# Refining an antibody against the ATP-cone domain of ribonucleotide reductase

The target is the ATP-cone domain of the ribonucleoside-diphosphate reductase alpha subunit from Synechocystis sp. The full enzyme makes the building blocks of DNA. The binding site is mostly helical and mixes aromatic and charged side chains.

Target sequence: IQVIRRDGSSTPLNIGKIRAVVDWACLGLEVNSIALEAGLTTRLREGISTREIQDNLISCALEMCSPNEPDWRYVAGRLHVWSLWKDTLV

Starting antibody Fv: VH: QVQLVQSGAEVKKPGASVKVSCKASGYIFELFFIHWVRQAPGQGLEWMGRIFPGNGKTKYAPRLQDRVTMTRDTSTSTVYMELSSLRSEDTAVYYCARLYYPPDDGDESRAYWGQGTTVTVSS VL: DVVMTQSPLSLPVTLGQPASISCKSSQSLLSLSSPLPLNWFQQRPGQSPRRLIYKASDRASGVPDRFSGSGSGTDFTLKISRVEAEDVGVYYCMQSFHNPYTFGQGTRLEIK

Structure prediction before any mutation:
Amino acid sequence: IQVIRRDGSSTPLNIGKIRAVVDWACLGLEVNSIALEAGLTTRLREGISTREIQDNLISCALEMCSPNEPDWRYVAGRLHVWSLWKDTLV
Amino acid sequence: QVQLVQSGAEVKKPGASVKVSCKASGYIFELFFIHWVRQAPGQGLEWMGRIFPGNGKTKYAPRLQDRVTMTRDTSTSTVYMELSSLRSEDTAVYYCARLYYPPDDGDESRAYWGQGTTVTVSS
Amino acid sequence: DVVMTQSPLSLPVTLGQPASISCKSSQSLLSLSSPLPLNWFQQRPGQSPRRLIYKASDRASGVPDRFSGSGSGTDFTLKISRVEAEDVGVYYCMQSFHNPYTFGQGTRLEIK
């Protein structure tokens, strides 16, 4: 799968980097990071942008938020802050 | 700018308690752990514990677990570290720190440390 | 507790020459989960610590490229390719994988 970066360039999907982002976002919180990675995987497509991947990660985390797993809101918050930082780095 | 500003120096007698504050600004306080690290005069760094400001959950170094309490006030974006039953060995500079780093690129990989709070325990 | 052992503890270096600091952990820091939980901090005289390296080898924002980190498992190294006067201070490694988090004893770098 080719991924379109913010600068318009194309690169192969880096699953290791996705795992690193997911693990980072979940660090120290009572959530299962594998569930977030699995949720993203169902939303991948050829030519997906890095922004879309970030937006999908945020959406996945928010959809998992429940009384049984309330920490997903902090995962979503971390992913959102990270997305804002990347927007200021062109 | 990310900034951690700590309360002022304290002088305490053995057996007393001390409570040091650390006010955070420049980021979303609830999202990231705050750590406490101390440094005795002429000595190295010792990790004391951490708190997650979002839910108040803590993890303490086992050696300090029965004497340290970390709390936060989300309305003022402030964490507190309280150390009880003070001894002369507790004389140190106490730092709060955000040790977070992003999952990629190093642009926000800087750790942010408070200025330190000197606590002196003397009889 | 995981013991982080630094060597040397005192490191006098001539300006412009390389420097190398070793950090060995008493337990492996290798994990199936990423990232590698090894940091290097610099503390200049009278200042709070500053991060130099995270993930054993990644330079923190604003750190000059003369600093590099390497290693895995139990053996880690910080290198300075050309020591400058501003590099004077104490260097600490820290592991953040095993509870409690622990620092090395520190290595004092001085210009001789």

Numbering is sequential along each chain. Antibody residues carry the label VH or VL, and unlabelled residues belong to the target. At the start, CDR-H1 lies against Gly28 and the helix bearing Tyr74, Arg78 and Val81. CDR-H2 meets Leu29, Glu30 and Tyr74, while CDR-H3 reaches Trp24, Trp82 and Trp85 and the nearby Lys17 and Lys86.

All structures and binding outcomes here are computed, and none has been tested by experiment. Each design is built from and compared with the best so far, called the working design.

## 1. VL S33R

VL Ser33, in CDR-L1, has no lasting contact with the target. The predicted binding call for S33R is a gain, and this becomes the working design.

The arginine packs against Arg19 and Asp23 and forms salt bridges with Asp23 and Glu37. Reaching these carboxylates probably outweighs the repulsion from Arg19.

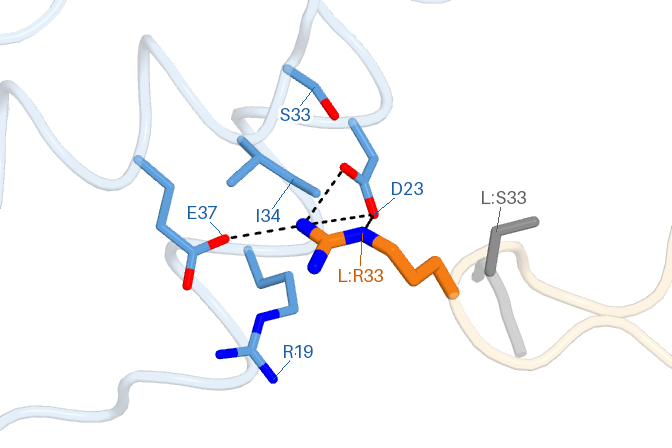
VL S33R beside target Arg19, Asp23 and Glu37, with the old side chain gray, the new one orange and the target's residues blue. In every panel, a dashed line is a polar contact in that particular model; the description keeps to bonds found in a majority of the models.

## 2. VH F52H, N55D and Y100R

In CDR-H2, VH Phe52 rests on Leu29 and Tyr74, and VH Asn55 hydrogen-bonds to Asp71. In CDR-H3, VH Tyr100 lies against Trp24 and Trp85. Per the model, these mutations probably lower affinity sharply, so they are dropped.

The antibody can no longer be placed reliably. Lost aromatic packing and an acid facing Asp71 are plausible causes, but their effects cannot be separated.

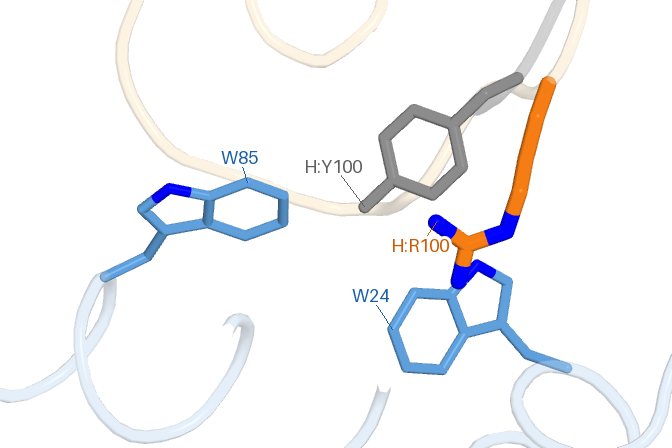
VH Y100R laid onto the working design's pose, with target Trp24 and Trp85.

## 3. VH F52Y and G54Y

VH Phe52 contacts Leu29 and Tyr74, and VH Gly54 makes a backbone hydrogen bond to Tyr74. Swapping in tyrosine at both is expected to leave a far weaker binder, and the working design stands.

No dependable binding mode emerges. The loop may lack room for an added hydroxyl, for a ring in place of glycine, or for both.

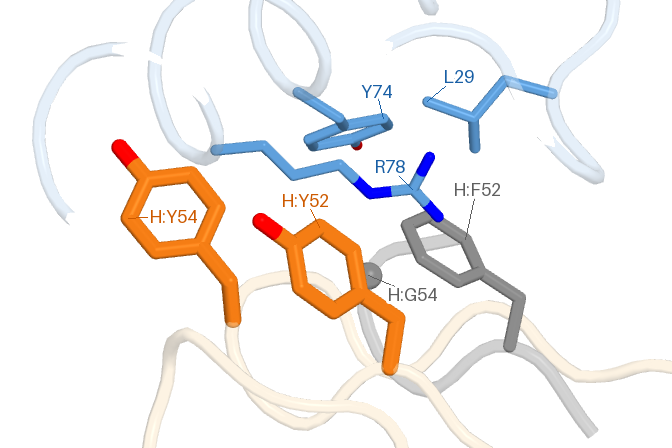
VH F52Y and G54Y with target Leu29, Tyr74 and Arg78.

## 4. VH Y100W

VH Tyr100 touches Trp24 and Trp85. The computed call for Y100W is essentially no change, so tyrosine stays.

The tryptophan keeps Trp24 but loses Trp85, while VH Leu31 picks up Val81. A larger ring seems to offer no net benefit here.

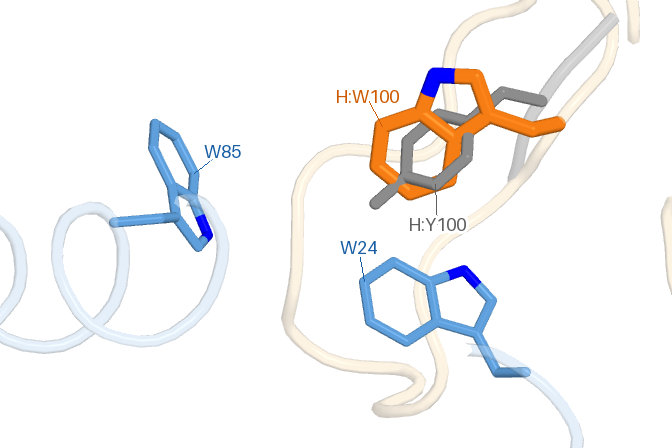
VH Y100W with target Trp24 and Trp85.

## 5. VH D104E

VH Asp104, in CDR-H3, forms salt bridges with Lys17 and Lys86 and also packs against the latter. Per the model, D104E probably leaves affinity about the same, and it is not adopted.

Glutamate retains the Lys86 bridge, gives up Lys17 and leans on Trp82. These changes may roughly cancel.

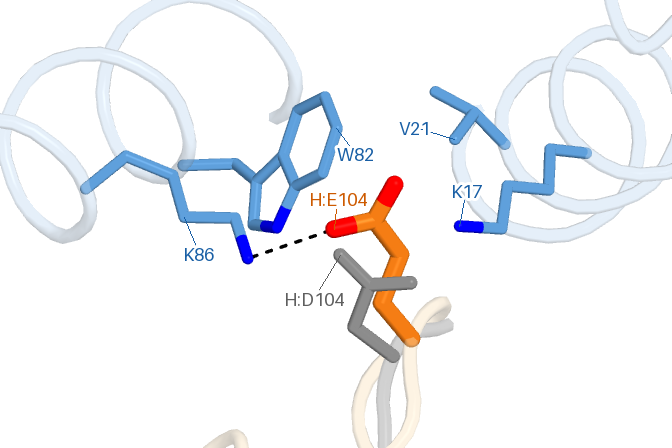
VH D104E with target Lys17, Trp82 and Lys86.

## 6. VH Y101L and VL R33Y

VH Tyr101 hydrogen-bonds through its backbone to Trp24, and VL Arg33 pairs with Asp23 and Glu37. Swapping in leucine and tyrosine, respectively, is predicted to weaken binding greatly. Neither is kept.

VH Leu101 preserves the backbone bond, but VL Tyr33 only grazes Asp23. Elsewhere, VH Asp107 loses its bonds to Trp82 and Lys86, and VH Phe32 leaves Arg78, although CDR-H3 gains packing against Leu27 and Trp24. The missing salt bridges probably contribute, but the leucine may share responsibility.

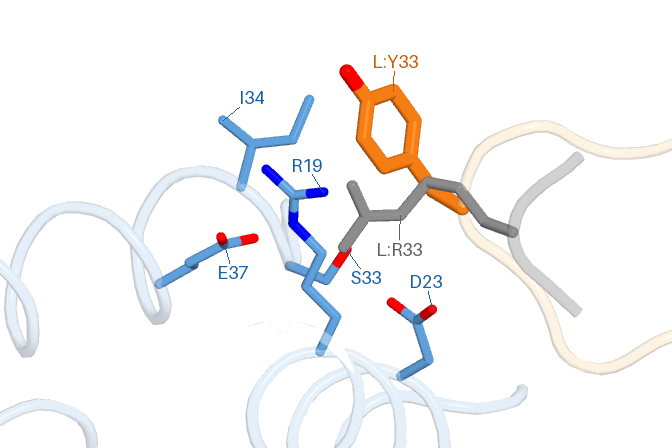
VL R33Y with target Arg19, Asp23 and Glu37.

## 7. VH Y100T and D107F

VH Tyr100 sits against Trp24 and Trp85. Further along CDR-H3, VH Asp107 hydrogen-bonds to Trp82 and pairs with Lys86. The predicted call for the two mutations is a gain, and both enter the working design.

VH Thr100 hardly reaches Trp24, but VH Phe32 now packs there. VH Phe107 settles against Trp85, Lys86 and Leu89. Covering this largely nonpolar patch may more than repay the lost polar bonds, though neither mutation is tested alone.

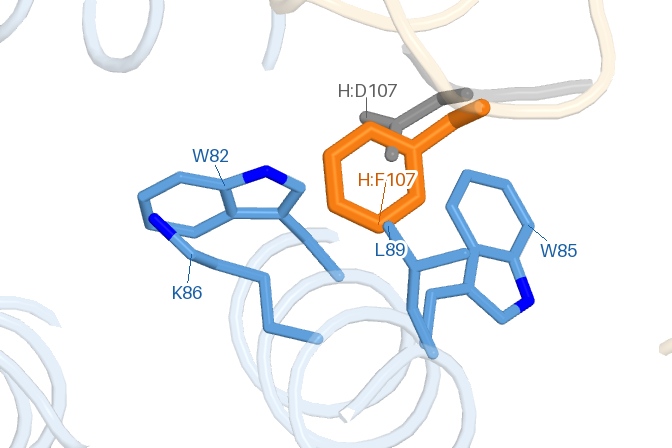
VH D107F with target Trp82, Trp85, Lys86 and Leu89.

## 8. VH F33N

VH Phe33, in CDR-H1, lies over Gly28. Per the model, F33N probably lowers affinity, so phenylalanine stays.

Asparagine finds no stable contact. Glycine leaves its backbone accessible, and a broad ring probably covers that surface better than a short amide can.

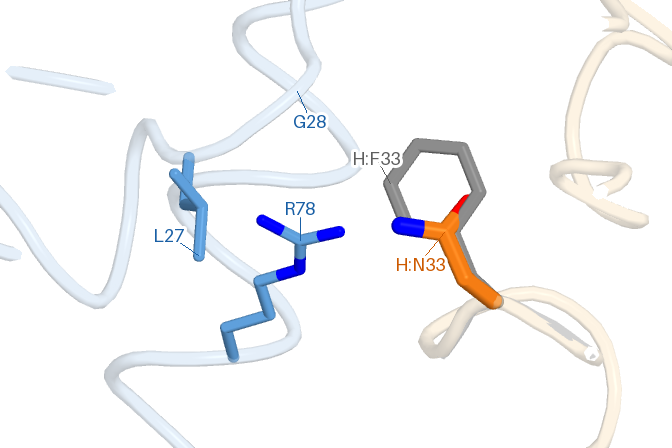
VH F33N with target Leu27, Gly28 and Arg78.

## 9. VH L31D, F52I and N55F

VH Leu31 nestles against Tyr74, Gly77 and Arg78, with a backbone hydrogen bond to Arg78. VH Phe52 contacts Leu29 and Tyr74, and VH Asn55 bonds to Asp71. Swapping in all three mutations is expected to give a much weaker binder, and they are discarded.

The modelled complex is too uncertain to read contacts from. All three alter the region around Tyr74, and burying an aspartate there could be costly.

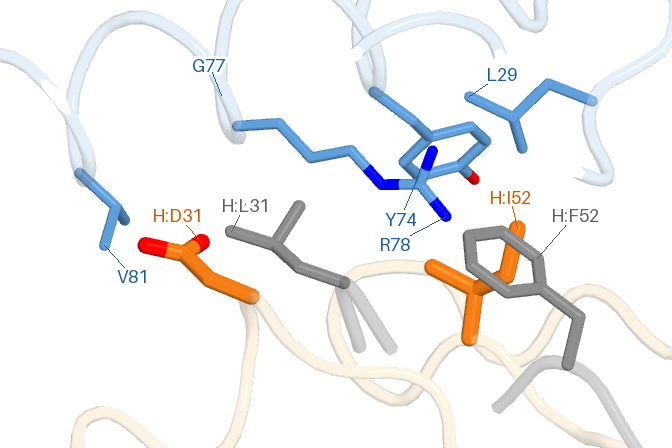
VH L31D and F52I with target Leu29, Tyr74, Gly77 and Arg78.

## 10. VH P102G and F107W, with VL R33S

VH Pro102 brushes Trp24, VH Phe107 covers Trp85, Lys86 and Leu89, and VL Arg33 bridges to Asp23 and Glu37. The computed call for this set is a loss, leaving the working design unchanged.

VH Gly102 still only skims Trp24, and VH Trp107 shifts onto Trp24, Val81, Trp82 and Trp85. VL Ser33 forfeits the salt bridges. Reversing design 1 probably explains at least part of the loss.

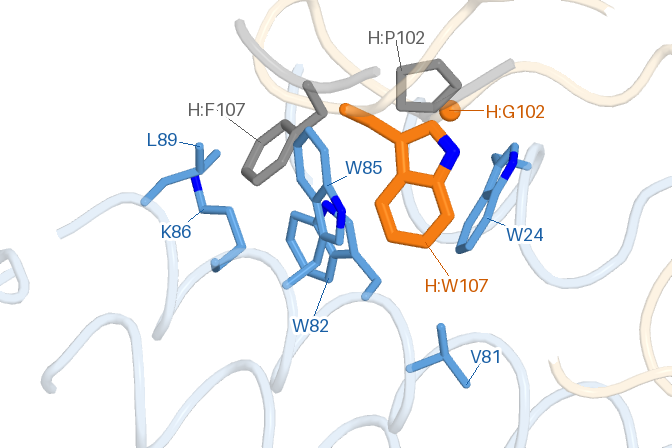
VH F107W and P102G with target Trp24, Val81, Trp82, Trp85, Lys86 and Leu89.

## 11. VH F52D and P103T

VH Phe52 rests on Leu29 and Tyr74, while VH Pro103, in CDR-H3, fits among Val21, Trp24 and Trp82. Per the model, this pair probably reduces affinity severely, and it is set aside.

No convincing pose is found. Both mutations put polar groups against hydrophobic surfaces, and losing proline may also loosen the loop.

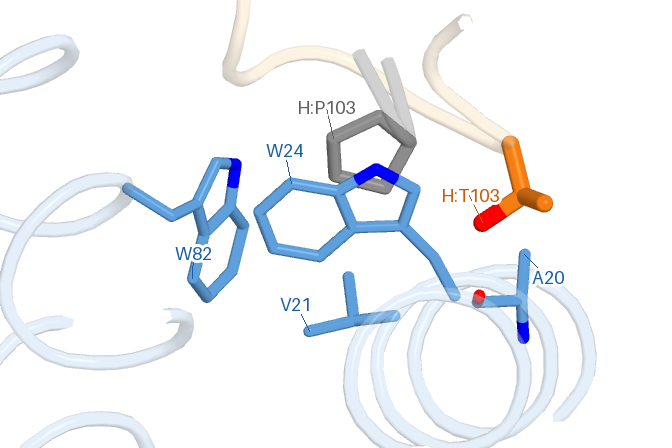
VH P103T laid onto the working design's pose, with target Val21, Trp24 and Trp82.

## 12. VH D105P and E108D, with VL F97L

VH Asp105 and VH Glu108 in CDR-H3, and VL Phe97 in CDR-L3, have no persistent target contacts in the working design. Swapping in these mutations is predicted to make a stronger binder, and all three are carried forward.

The new residues make no lasting contacts either, although VH Asp104 gains packing against Trp82. The contacts do not clearly explain the result. Proline might stiffen CDR-H3 in a useful shape, but that is conjecture.

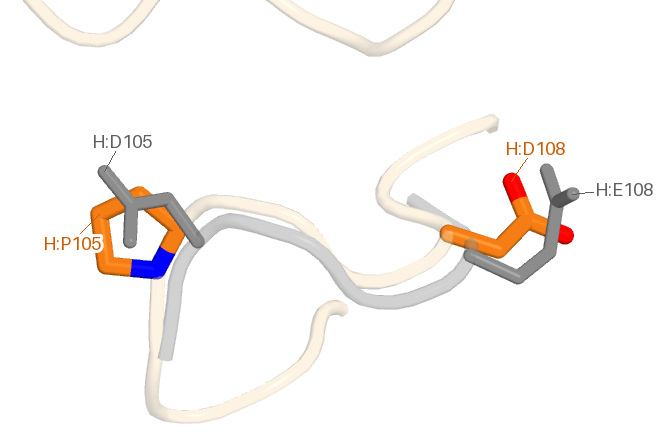
VH D105P and E108D, with no target residue close enough to be drawn.

## 13. VH R50A and G54V

In CDR-H2, VH Arg50 just reaches Gly28, and the VH Gly54 backbone bonds to Tyr74. The predicted call for this pair is a large loss, so neither is retained.

The antibody's placement becomes uncertain. As in design 3, a side chain at VH position 54 may crowd Tyr74 or strain the loop, though removing the arginine could also matter.

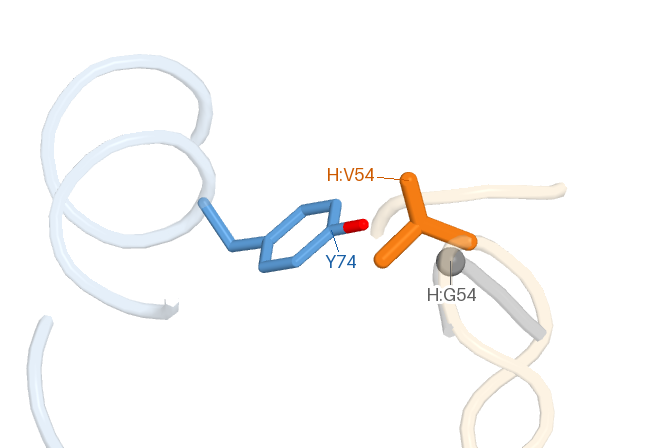
VH G54V laid onto the working design's pose, with target Tyr74.

## 14. VH N55F and P103F

VH Asn55 bonds to Asp71 and touches Tyr74, and VH Pro103 contacts Val21, Trp24 and Trp82. Per the model, phenylalanine at both probably cuts affinity steeply. The working design stands.

The prediction settles on no reliable arrangement. Phenylalanine cannot replace the asparagine's hydrogen bond, and it may be too bulky for the proline's niche.

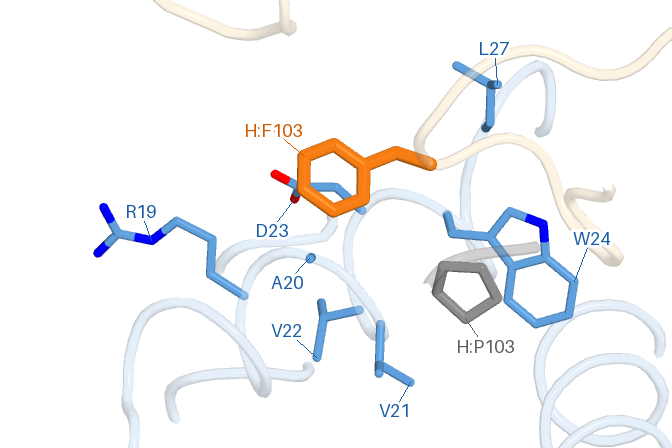
VH P103F laid onto the working design's pose, with target Ala20, Val21 and Trp24.

## 15. VH F107E, with VL R33S and L36D

VH Phe107 now contacts Trp82, Trp85, Lys86 and Leu89. VL Arg33 pairs with Asp23 and Glu37, while VL Leu36 has no regular partner on the target. Swapping in this set is expected to weaken binding, and it is dropped.

VH Glu107 hydrogen-bonds to Trp82 but loses the ring's packing, and VH Asp104 slips off Trp82. VL Ser33 merely brushes Asp23, and VL Asp36 gains no partner. Lost packing and lost salt bridges may both contribute.

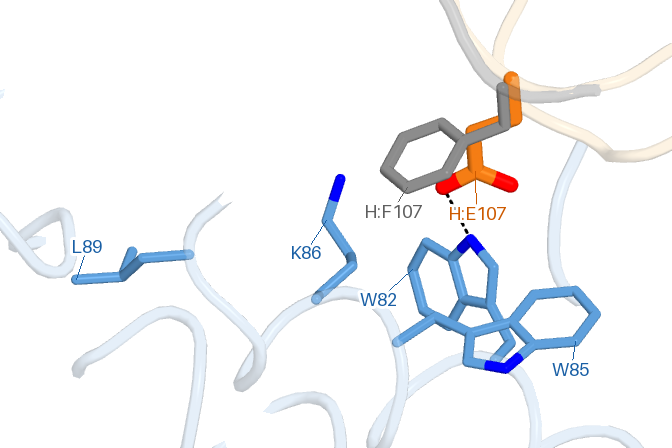
VH F107E with target Trp82, Trp85, Lys86 and Leu89.

## 16. VH F52R and F107R

VH Phe52 covers Leu29 and Tyr74, and VH Phe107 covers Trp82, Trp85, Lys86 and Leu89. The computed call for arginine at both is a large loss, and neither is kept.

There is no trustworthy pose to inspect. Charged groups probably suit these largely nonpolar patches poorly, and Lys86 may repel VH Arg107.

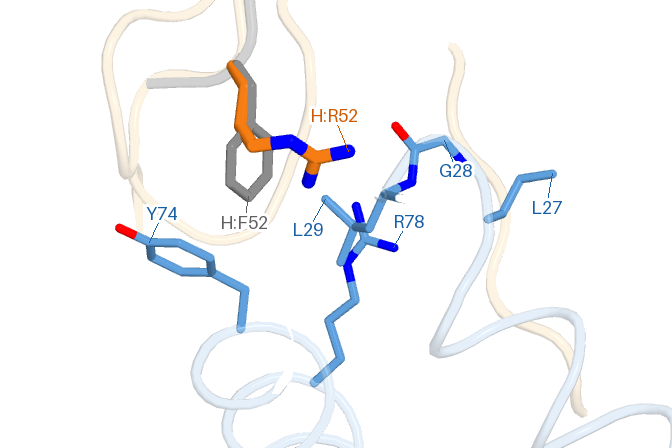
VH F52R laid onto the working design's pose, with target Leu29, Tyr74 and Arg78.

## The final design

Design 12 is the best overall. It carries VH Y100T, D105P, D107F and E108D with VL S33R and F97L. Its interface is modelled with confidence, and it is predicted to bind far better than the starting antibody.

Final sequence: VH: QVQLVQSGAEVKKPGASVKVSCKASGYIFELFFIHWVRQAPGQGLEWMGRIFPGNGKTKYAPRLQDRVTMTRDTSTSTVYMELSSLRSEDTAVYYCARLTYPPDPGFDSRAYWGQGTTVTVSS VL: DVVMTQSPLSLPVTLGQPASISCKSSQSLLSLRSPLPLNWFQQRPGQSPRRLIYKASDRASGVPDRFSGSGSGTDFTLKISRVEAEDVGVYYCMQSLHNPYTFGQGTRLEIK

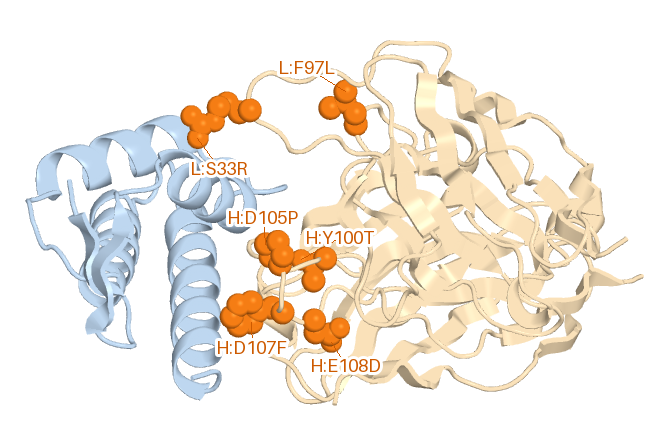
The whole final complex, with the target pale blue, the antibody pale orange and side chains that differ from the start as orange spheres.

## What this target wants from a binder

The predictions favor hydrophobic packing supported by well-placed polar contacts. Around Tyr74, they favor leucine at VH 31, phenylalanine at VH 52, glycine at VH 54 and asparagine at VH 55, which bonds to Asp71. Every design altering these is predicted to bind far worse, though always with more than one mutation present. Nearby, phenylalanine at VH 33 is preferred over Gly28. VH Ile28, VH Phe32 and the salt bridge from VH Lys57 to Glu30 also belong to the interface but are never varied.

Along the target's tryptophans, the predictions favor a compact proline at VH 103 and phenylalanine at VH 107, the latter introduced with threonine at VH 100. VH positions 100 and 104 tolerate conservative changes. On VL, arginine at position 33, reaching Asp23 and Glu37, is the only predicted gain traced to a single mutation.

The predictions argue against placing charged or small polar side chains on the hydrophobic patches, adding bulk at VH 54 or VH 103, and giving up the salt bridges of VL Arg33.